Designing a nanobody against an ester cyclase

The binder covers a largely nonpolar surface of the ester cyclase from Plantactinospora sp. KBS50, formed by a proline-containing loop, a neighboring helix and the loop that follows it. All structures and binding outcomes here are computed, not measured.

Target: MSLDATGVAVGGNRTGVELVRRIVRTVVNDGDLGAVPDLFAADYVLRKAGLSVPRGPEAIKMLVRQWRDAFPDYHVEIEAVIAAGDVVACRYVASGTHRGALLGVPPTDRAFTVRGTDVHRLADGLVAESWLADDLPRILTEVGFLTPSASSRWT

Starting nanobody: QVQLQESGGGLVQAGGSLRLSCAASGRTSSLNAMGWFRQAPGKEREFVAAVIFKRDSTYYADSVKGRFTISRDNAKNTVFLQMNSLKPEDTAVYYCAGTRVTERGGEVEIVNYWGKGTQVTVSS

The predicted pose of the binder on its target:
């Protein structure tokens, strides 16, 4: 649904929402890494806490490859996509079964379902920068590698 | 602060068996898991088998299920990989691995320890 009731140029926001949905469908869920140059800027910056990645679109290829190797059935379902100007936020549910090693963590054959949020900045119809907020501690707990920790006061 | 030493590699005929050992020393009580990875020439390192200590559960790559068995000794300082019905495709350098994972403030630190590797060659 378009947010053009106010007369604001919703096409930019709608185009950004459509771009993010396309990335989830083709790059993440289908694993089509060949589509990455058409969707991400050449100077793309991937920001994820505790991760050292190459500059440019190779960062997202490396991350997707790593995740799908660990979870061949990895799947992201979008719950909400919200755009404001050139920024798009995406809240999602991710699921998978731990069948391959993840960063050296041995597979457990157990499934996970977690929520995450990504924020993207767009430029010239491409994703120029992303802040990824997955929940790796929760994933490792649900797949049975870690023991559940005590509840955080702020969660 | 964990050192891993593999032994038991060698040359074996297809259909034969080998038993690999990995002795761990140092702060071994901090490990969450130990296991085996392998790397054939020109290929990326791949997972073979692991045991997760607190669950006392074992896991295997599909390519080795039913042929390989991972176990550990009563002192829990050594893990073994019994490799039966070996195929030429099992030829690789086998690395013992130990993994420690800690969670602090919602972030995860993963530390891997690797042995030097032991060559397994399966001739046809």
């Amino acid at each position: 649904m378009s947010l053009d009731a106010t007369g604001v140029a919703v096409g930019g926001n709608r185009t950004g929402v459509e771009l993010v949905r396309r990335i989830v469908r083709t790059v993440v869920n289908d694993g089509d890494l060949g589509a990455v140059p058409d969707l991400f800027a050449a100077d793309y910056v991937l920001r994820k806490a505790g991760l050292s990645v190459p500059r440019g679109p190779e960062a997202i290829k490396m991350l997707v490859r790593q995740w799908r190797d660990a979870f061949p059935d990895y799947h992201v379902e979008i719950e909400a996509v919200i755009a404001a100007g050139d920024v798009v936020a995406c809240r999602y549910v991710a699921s998978g079964t731990h069948r391959g090693a993840l960063l050296g963590v041995p597979p457990t054959d157990r499934a996970f379902t977690v929520r995450g949020t990504d924020v993207h900045r767009l430029a010239d119809g491409l994703v120029a920068e992303s802040w990824l907020a997955d929940d790796l501690p929760r994933i490792l707990t649900e797949v049975g590698f870690l023991t559940p920790s005590a509840s955080s006061r702020w969660t | 602060q964990v050192q891993l030493q593999e032994s038991g590699g060698g040359l074996v005929q297809a259909g034969g068996s080998l038993r690999l050992s990995c002795a761990a020393s140092g702060r071994t009580s901090s490990l969450n898991a130990m296991g085996w990875f392998r790397q054939a020439p020109g290929k990326e390192r791949e997972f073979v088998a692991a045991v997760i200590f607190k669950r006392d559960s074992t896991y295997y790559a599909d390519s080795v299920k039913g042929r390989f068995t991972i176990s550990r000794d009563n002192a829990k300082n050594t893990v073994f990989l019994q490799m039966n019905s070996l195929k030429p495709e099992d030829t690789a350098v086998y690395y013992c691995a130990g993994t420690r994972v800690t969670e602090r403030g919602g972030e995860v630190e993963i530390v891997n320890y690797w042995g030097k590797g032991t060559q397994v060659t399966v001739s046809s």

Numbering is sequential along each chain, rather than by an antibody scheme. Residues belong to the binder unless marked as the target's. Each round edits the parent, the best design so far.

Round 1. Problem: What does Arg55Pro do in CDR2? Solution: Predicted binding is reduced, and the parent stays. Arg55 lies against target Gly144 and hydrogen-bonds to its backbone, despite the like charge of target Arg110 nearby. The variant has no reliable pose. Proline cannot donate a hydrogen bond and restricts the backbone, either of which may hurt.

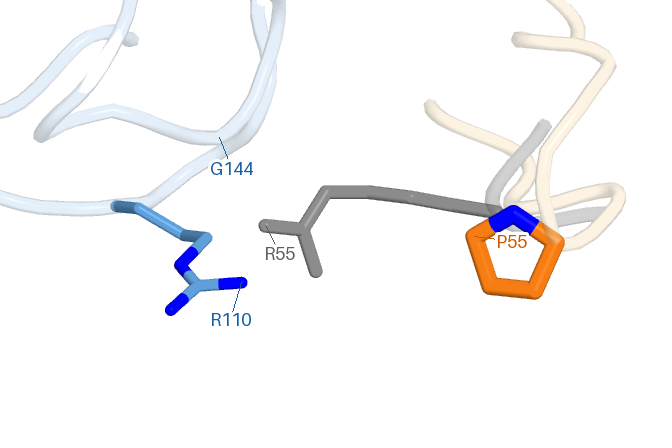
Arg55Pro laid onto the parent's pose near target Arg110 and Gly144, with the old side chain gray, the new one orange and target residues blue. In every panel, a dashed line is a polar contact in that particular model; some don't hold up in repeat predictions, and the text doesn't count them.

Round 2. Problem: How does Glu103Pro in CDR3 fare? Solution: It is a better predicted binder and becomes the parent. Glu103 rests on target Pro137, whereas proline only grazes target Leu146. Tyr59 also loses its hydrogen bond to the target's Thr108 backbone and its contact with target Asp109. The contacts do not explain the gain, though proline may steady the loop.

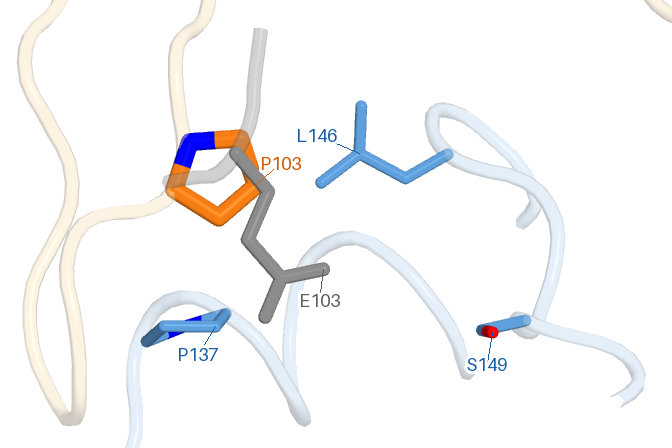
Glu103Pro with target Pro137, Leu146 and Ser149.

Round 3. Problem: What follows from Asn32Ser in CDR1? Solution: Predicted binding is greatly reduced, so the edit is dropped. Asn32 sits against target Phe145. Serine is shorter but still polar, and with no dependable pose for the variant, the size of the loss is unexplained.

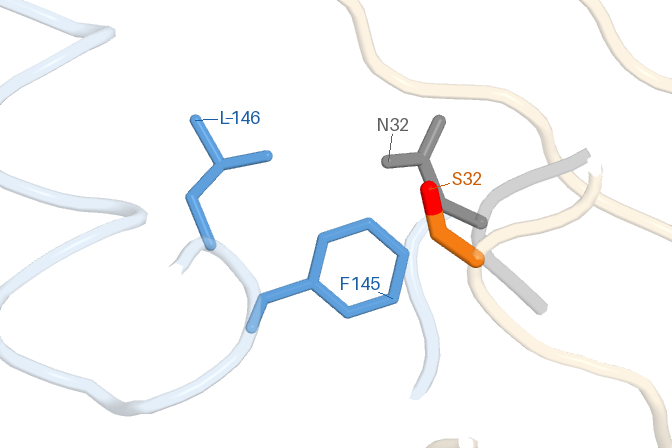
Asn32Ser with target Phe145 and Leu146.

Round 4. Problem: What about Arg55Tyr + Pro103Phe + Gly105Leu, spanning CDR2 and CDR3? Solution: This is expected to be a much weaker binder and is set aside. In the parent, Arg55 bonds to the target's Gly144 backbone, while Pro103 and Gly105 just brush target Leu146 and Pro137, respectively. The variant cannot be placed confidently. Added bulk in CDR3 may disturb the loop, but no edit can be singled out.

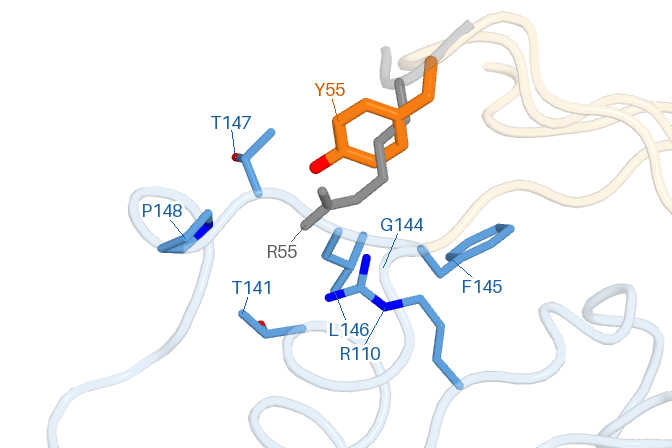
Arg55Tyr with target residues including Arg110, Gly144 and Phe145.

Round 5. Problem: How do Tyr59Phe + Thr99Ile, in CDR2 and CDR3, compare with the parent? Solution: Predicted binding is essentially unchanged, and the parent stays. Phe59 keeps tyrosine's contacts with target Pro107 and Thr108, suggesting the hydroxyl is dispensable here. Ile99 still meets target Val105 but trades threonine's hydrogen bond to the target's Gly104 backbone for packing. Ala33 loses contact with target Pro106.

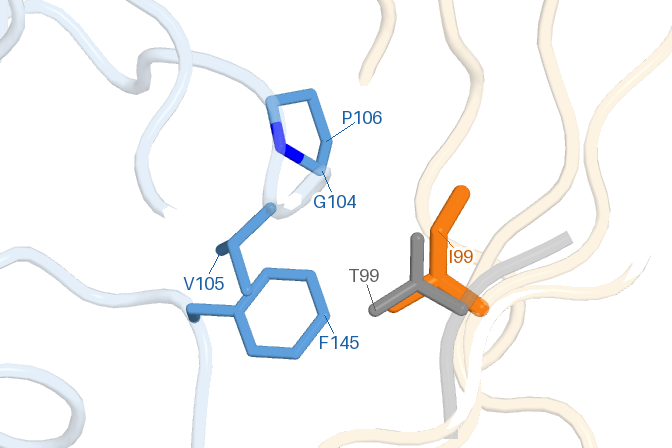
Thr99Ile with target Gly104, Val105 and Pro106.

Round 6. Problem: What comes of Thr99Ile + Asn112His, both in CDR3? Solution: The pair gives a poorer predicted binder and is not kept. Ile99 again gives up the bond to target Gly104. Like asparagine, His112 bonds to the target's Leu103 backbone and touches target Gly104, but Ile110 slips off target Val105. Two larger side chains may fit this stretch less closely.

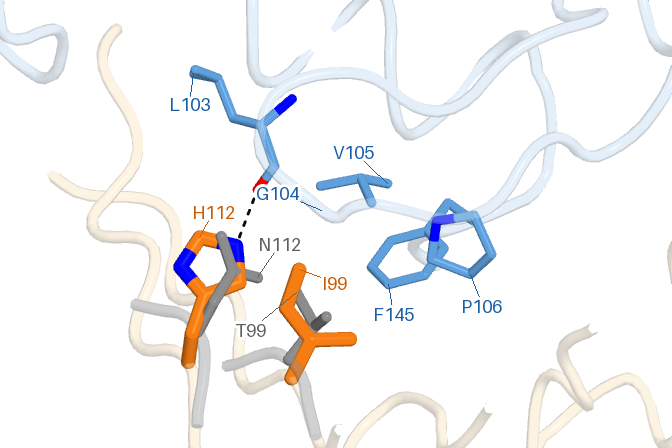
Thr99Ile + Asn112His with target Leu103, Gly104 and Val105.

Round 7. Problem: What is the effect of Val108Leu in CDR3? Solution: Predicted binding is reduced, leaving the parent in place. Val108 lies on the target helix at Leu136, Pro137 and Leu140. Leucine is similarly hydrophobic, yet the variant has no trustworthy pose, so contacts offer no explanation.

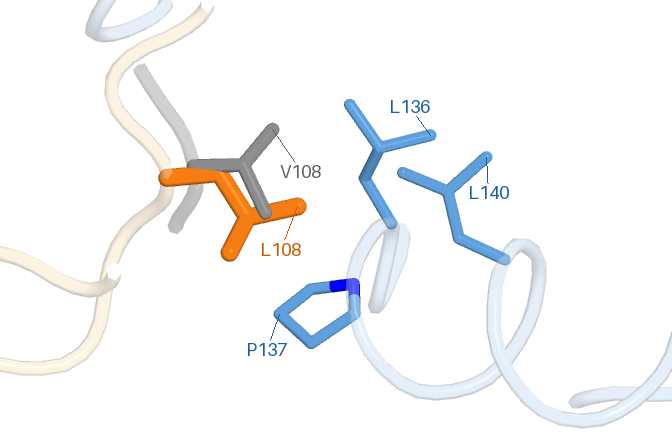
Val108Leu with target Leu136, Pro137 and Leu140.

Round 8. Problem: How does Tyr59Asp + Thr99Leu + Ile110Thr, across CDR2 and CDR3, turn out? Solution: A far weaker binder is expected, and the edits are discarded. No reliable pose emerges. Aspartate puts a charge where Tyr59 covers target Pro107 and Thr108, and leucine cannot form Thr99's side-chain hydrogen bond. Threonine offers less nonpolar surface than Ile110 to target Leu103 and Val105. Any of these could contribute.

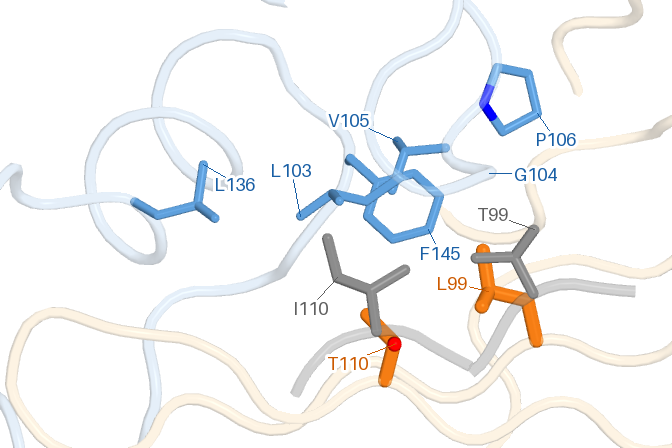
Thr99Leu + Ile110Thr with target Leu103, Gly104 and Val105.

Round 9. Problem: What happens with Asn32Ser + Tyr59Thr + Val108Leu, one edit in each CDR? Solution: Predicted binding is improved, and all three are carried forward. Ser32 retains the contact with target Phe145. Thr59 loses tyrosine's contact with target Thr108 but still touches target Pro107 and now hydrogen-bonds to its backbone. Leu108 keeps valine's helix contacts and adds target Leu146. Since the edits at 32 and 108 each lost alone, Thr59 may be what helps, but it is never tested separately.

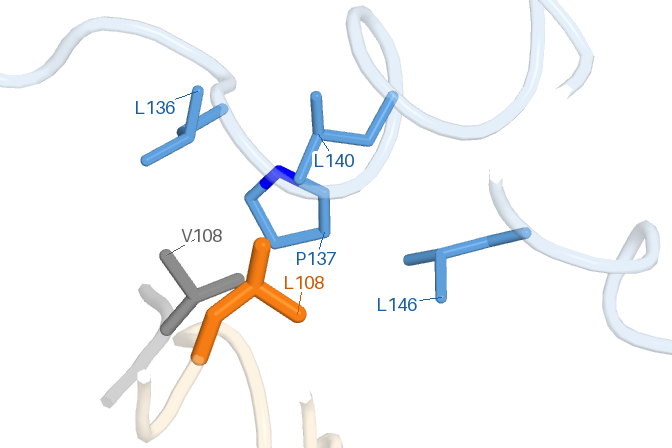
Val108Leu with target Leu136, Pro137, Leu140 and Leu146.

Round 10. Problem: What does Arg55Tyr do alone in CDR2? Solution: It makes a poorer predicted binder and is dropped. Tyrosine keeps the contact with target Gly144 and replaces the charge repulsion with packing against target Arg110. Lys54 gains contact with target Gly144 and a bond to the target's Leu146 backbone, and Thr59 reaches target Thr108. However, Thr99 loses its bond to target Gly104. The ring may shift the binder unfavorably, so more contacts need not mean a better fit.

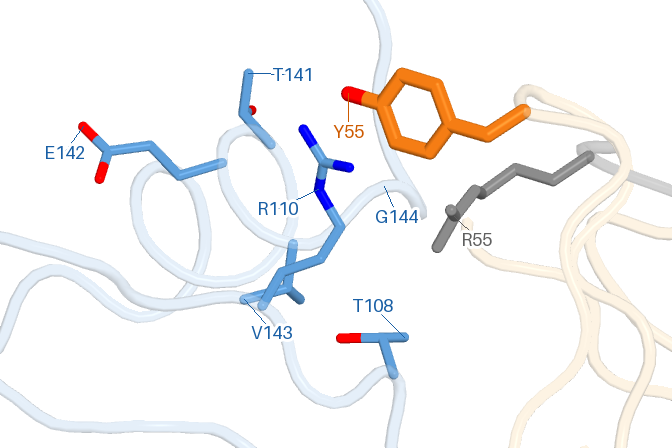
Arg55Tyr with target Arg110, Val143 and Gly144.

Round 11. Problem: How about Arg55Gln + Pro103Glu, in CDR2 and CDR3? Solution: This is expected to be a stronger binder and becomes the parent. Neutral Gln55 removes the repulsion, rests against target Arg110 and Gly144, and hydrogen-bonds to the target's Val143 backbone. The restored Glu103 touches target Leu146, where proline had no lasting contact. Thr59, Thr99 and Asn112 gain contacts with target Thr108, Pro106 and Gly104, respectively. Glutamine's chemistry is a plausible cause, though the edits are not separated.

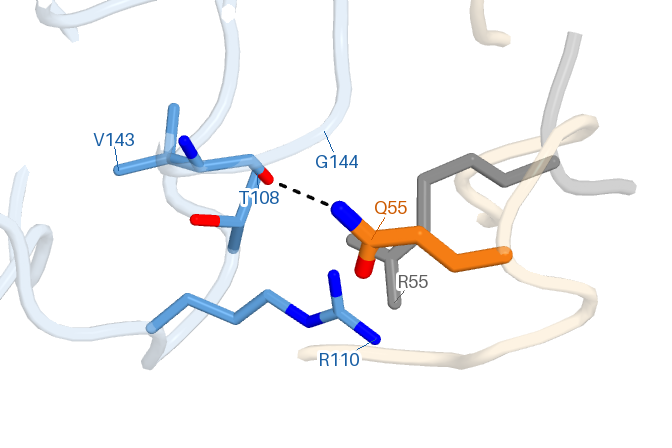
Arg55Gln with target Arg110, Val143 and Gly144.

Round 12. Problem: What results from Thr99Ile + Leu108Lys in CDR3? Solution: Predicted binding is sharply reduced, and the parent stays. Ile99 loses the bond to target Gly104 and the contact with target Pro106. Lys108 still touches target Leu136 and Pro137 and bonds to the target's Ala49 backbone, but leaves target Leu140. Framework Phe37 gains target Gly104, while Thr59 loses target Thr108 and Asn112 loses target Gly104. Ile99 was tolerated in round 5, so a charge on the hydrophobic helix is the likelier problem.

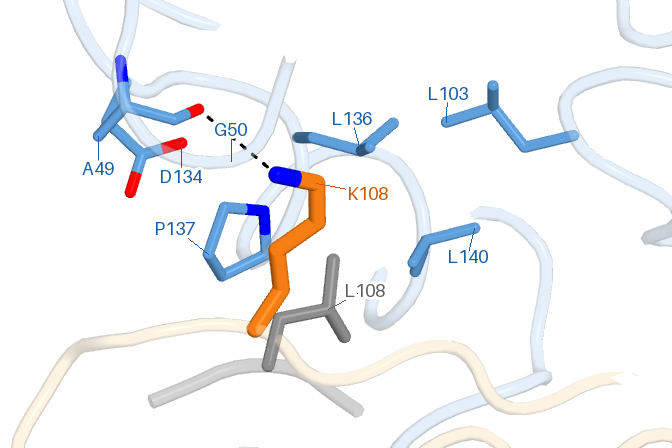
Leu108Lys with target Ala49, Leu136, Pro137 and Leu140.

Round 13. Problem: How does Lys54Arg + Thr99Asp + Asn112Arg, in CDR2 and CDR3, fare? Solution: It is a much poorer predicted binder and is not adopted. Lys54 touches and hydrogen-bonds to target Thr147, while Thr99 and Asn112 bond to the target backbone at Gly104 and Leu103, respectively. The variant's pose is uncertain. Arg54 preserves its charge, but the two new charges beside a nonpolar loop may be costly to shield from water.

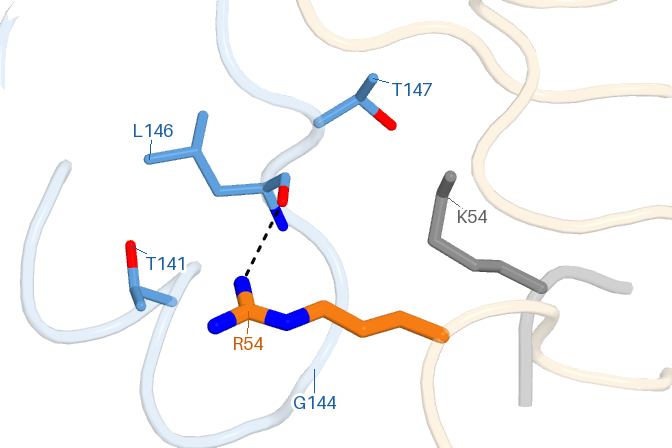
Lys54Arg with target Gly144, Leu146 and Thr147.

Round 14. Problem: What do Ile52Phe + Leu108His do in CDR2 and CDR3? Solution: Predicted binding is greatly reduced, and neither is kept. The binder adopts a different pose. Ile52 touches target Pro106, Thr108 and Phe145, whereas Phe52 meets target Leu103, Leu140 and Phe145. His108 leaves the helix that leucine covers and only skims target Pro107. The rings may not fit the original arrangement.

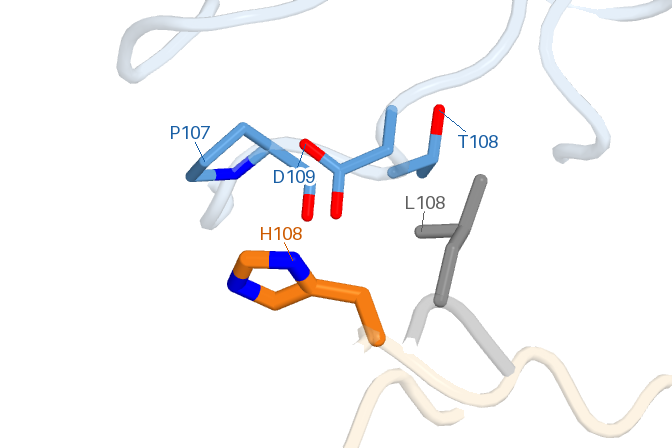
Leu108His with target Pro107, Thr108 and Asp109, the parent laid onto the variant's pose.

Round 15. Problem: What is the outcome of Ala50Val + Ile110Leu, in CDR2 and CDR3? Solution: A much weaker binder is expected, so the parent stays. Ala50 sits against target Pro106, and Ile110 against target Leu103 and Val105. The variant has no dependable pose. Both edits stay hydrophobic, which suggests that size or branching matters at one site or both.

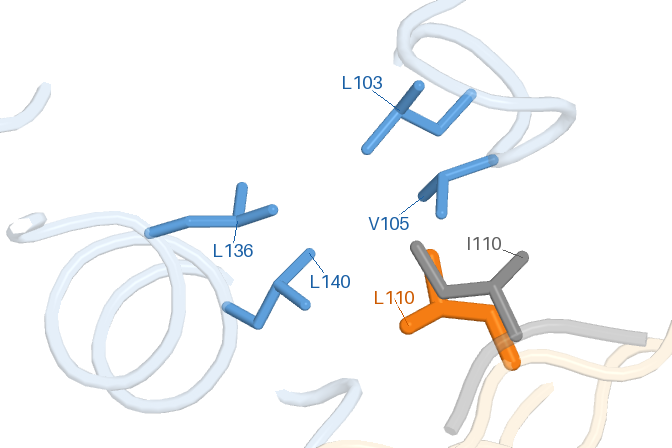
Ile110Leu with target Leu103, Val105, Leu136 and Leu140.

Round 16. Problem: What follows from Ile52Thr + Asn112Gly, in CDR2 and CDR3? Solution: Predicted binding is heavily reduced, and the edits are discarded. No confident placement is found. Threonine offers less hydrophobic surface than Ile52 to target Pro106 and Phe145, while glycine removes the side chain where Asn112 meets target Leu103 and Gly104. Either loss could matter.

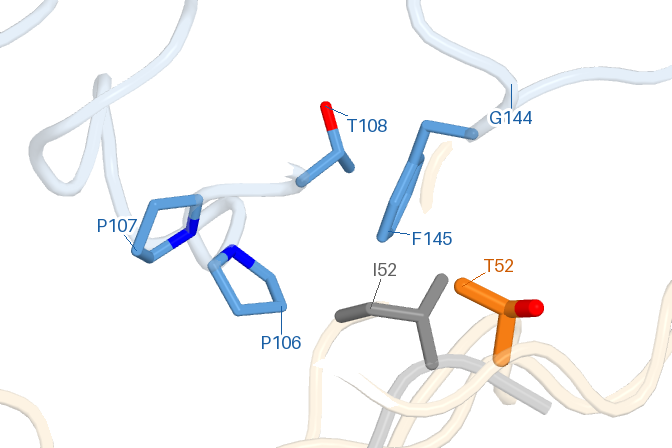
Ile52Thr with target Pro106, Thr108 and Phe145.

The best design comes from round 11 and differs from the start by Asn32Ser + Arg55Gln + Tyr59Thr + Val108Leu. It is a far better predicted binder than the start, with moderate confidence in its modelled interface.

Final nanobody: QVQLQESGGGLVQAGGSLRLSCAASGRTSSLSAMGWFRQAPGKEREFVAAVIFKQDSTTYADSVKGRFTISRDNAKNTVFLQMNSLKPEDTAVYYCAGTRVTERGGELEIVNYWGKGTQVTVSS

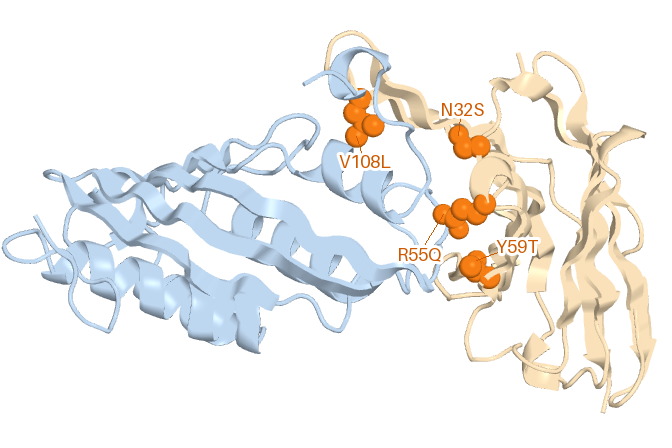
The whole final complex, with the target pale blue, the binder pale orange and side chains that differ from the start as orange spheres.

For this target, the predictions favor closely fitted nonpolar side chains: Ala33, Phe47, Ala50 and Ile52 around target Pro106, Ile110 on target Leu103 and Val105, and Val101 joining Ser32, Ala33 and Ile52 at target Phe145. Position 108 suits an aliphatic residue against the target helix, with leucine favored only alongside Ser32 and Thr59. Neutral polar side chains are favored where the target backbone is exposed: Gln55 at target Val143, Thr59 at target Pro107, Thr99 at target Gly104 and Asn112 at target Leu103.

The predictions argue against proline or tyrosine at 55. More tentatively, since these edits came in groups, they disfavor charges at 59, 99, 108 and 112, rings at 52 and 108, and changes of size or shape at 50, 52 and 110. They also favor judging edits in context, because two that lose alone can belong to a better combination.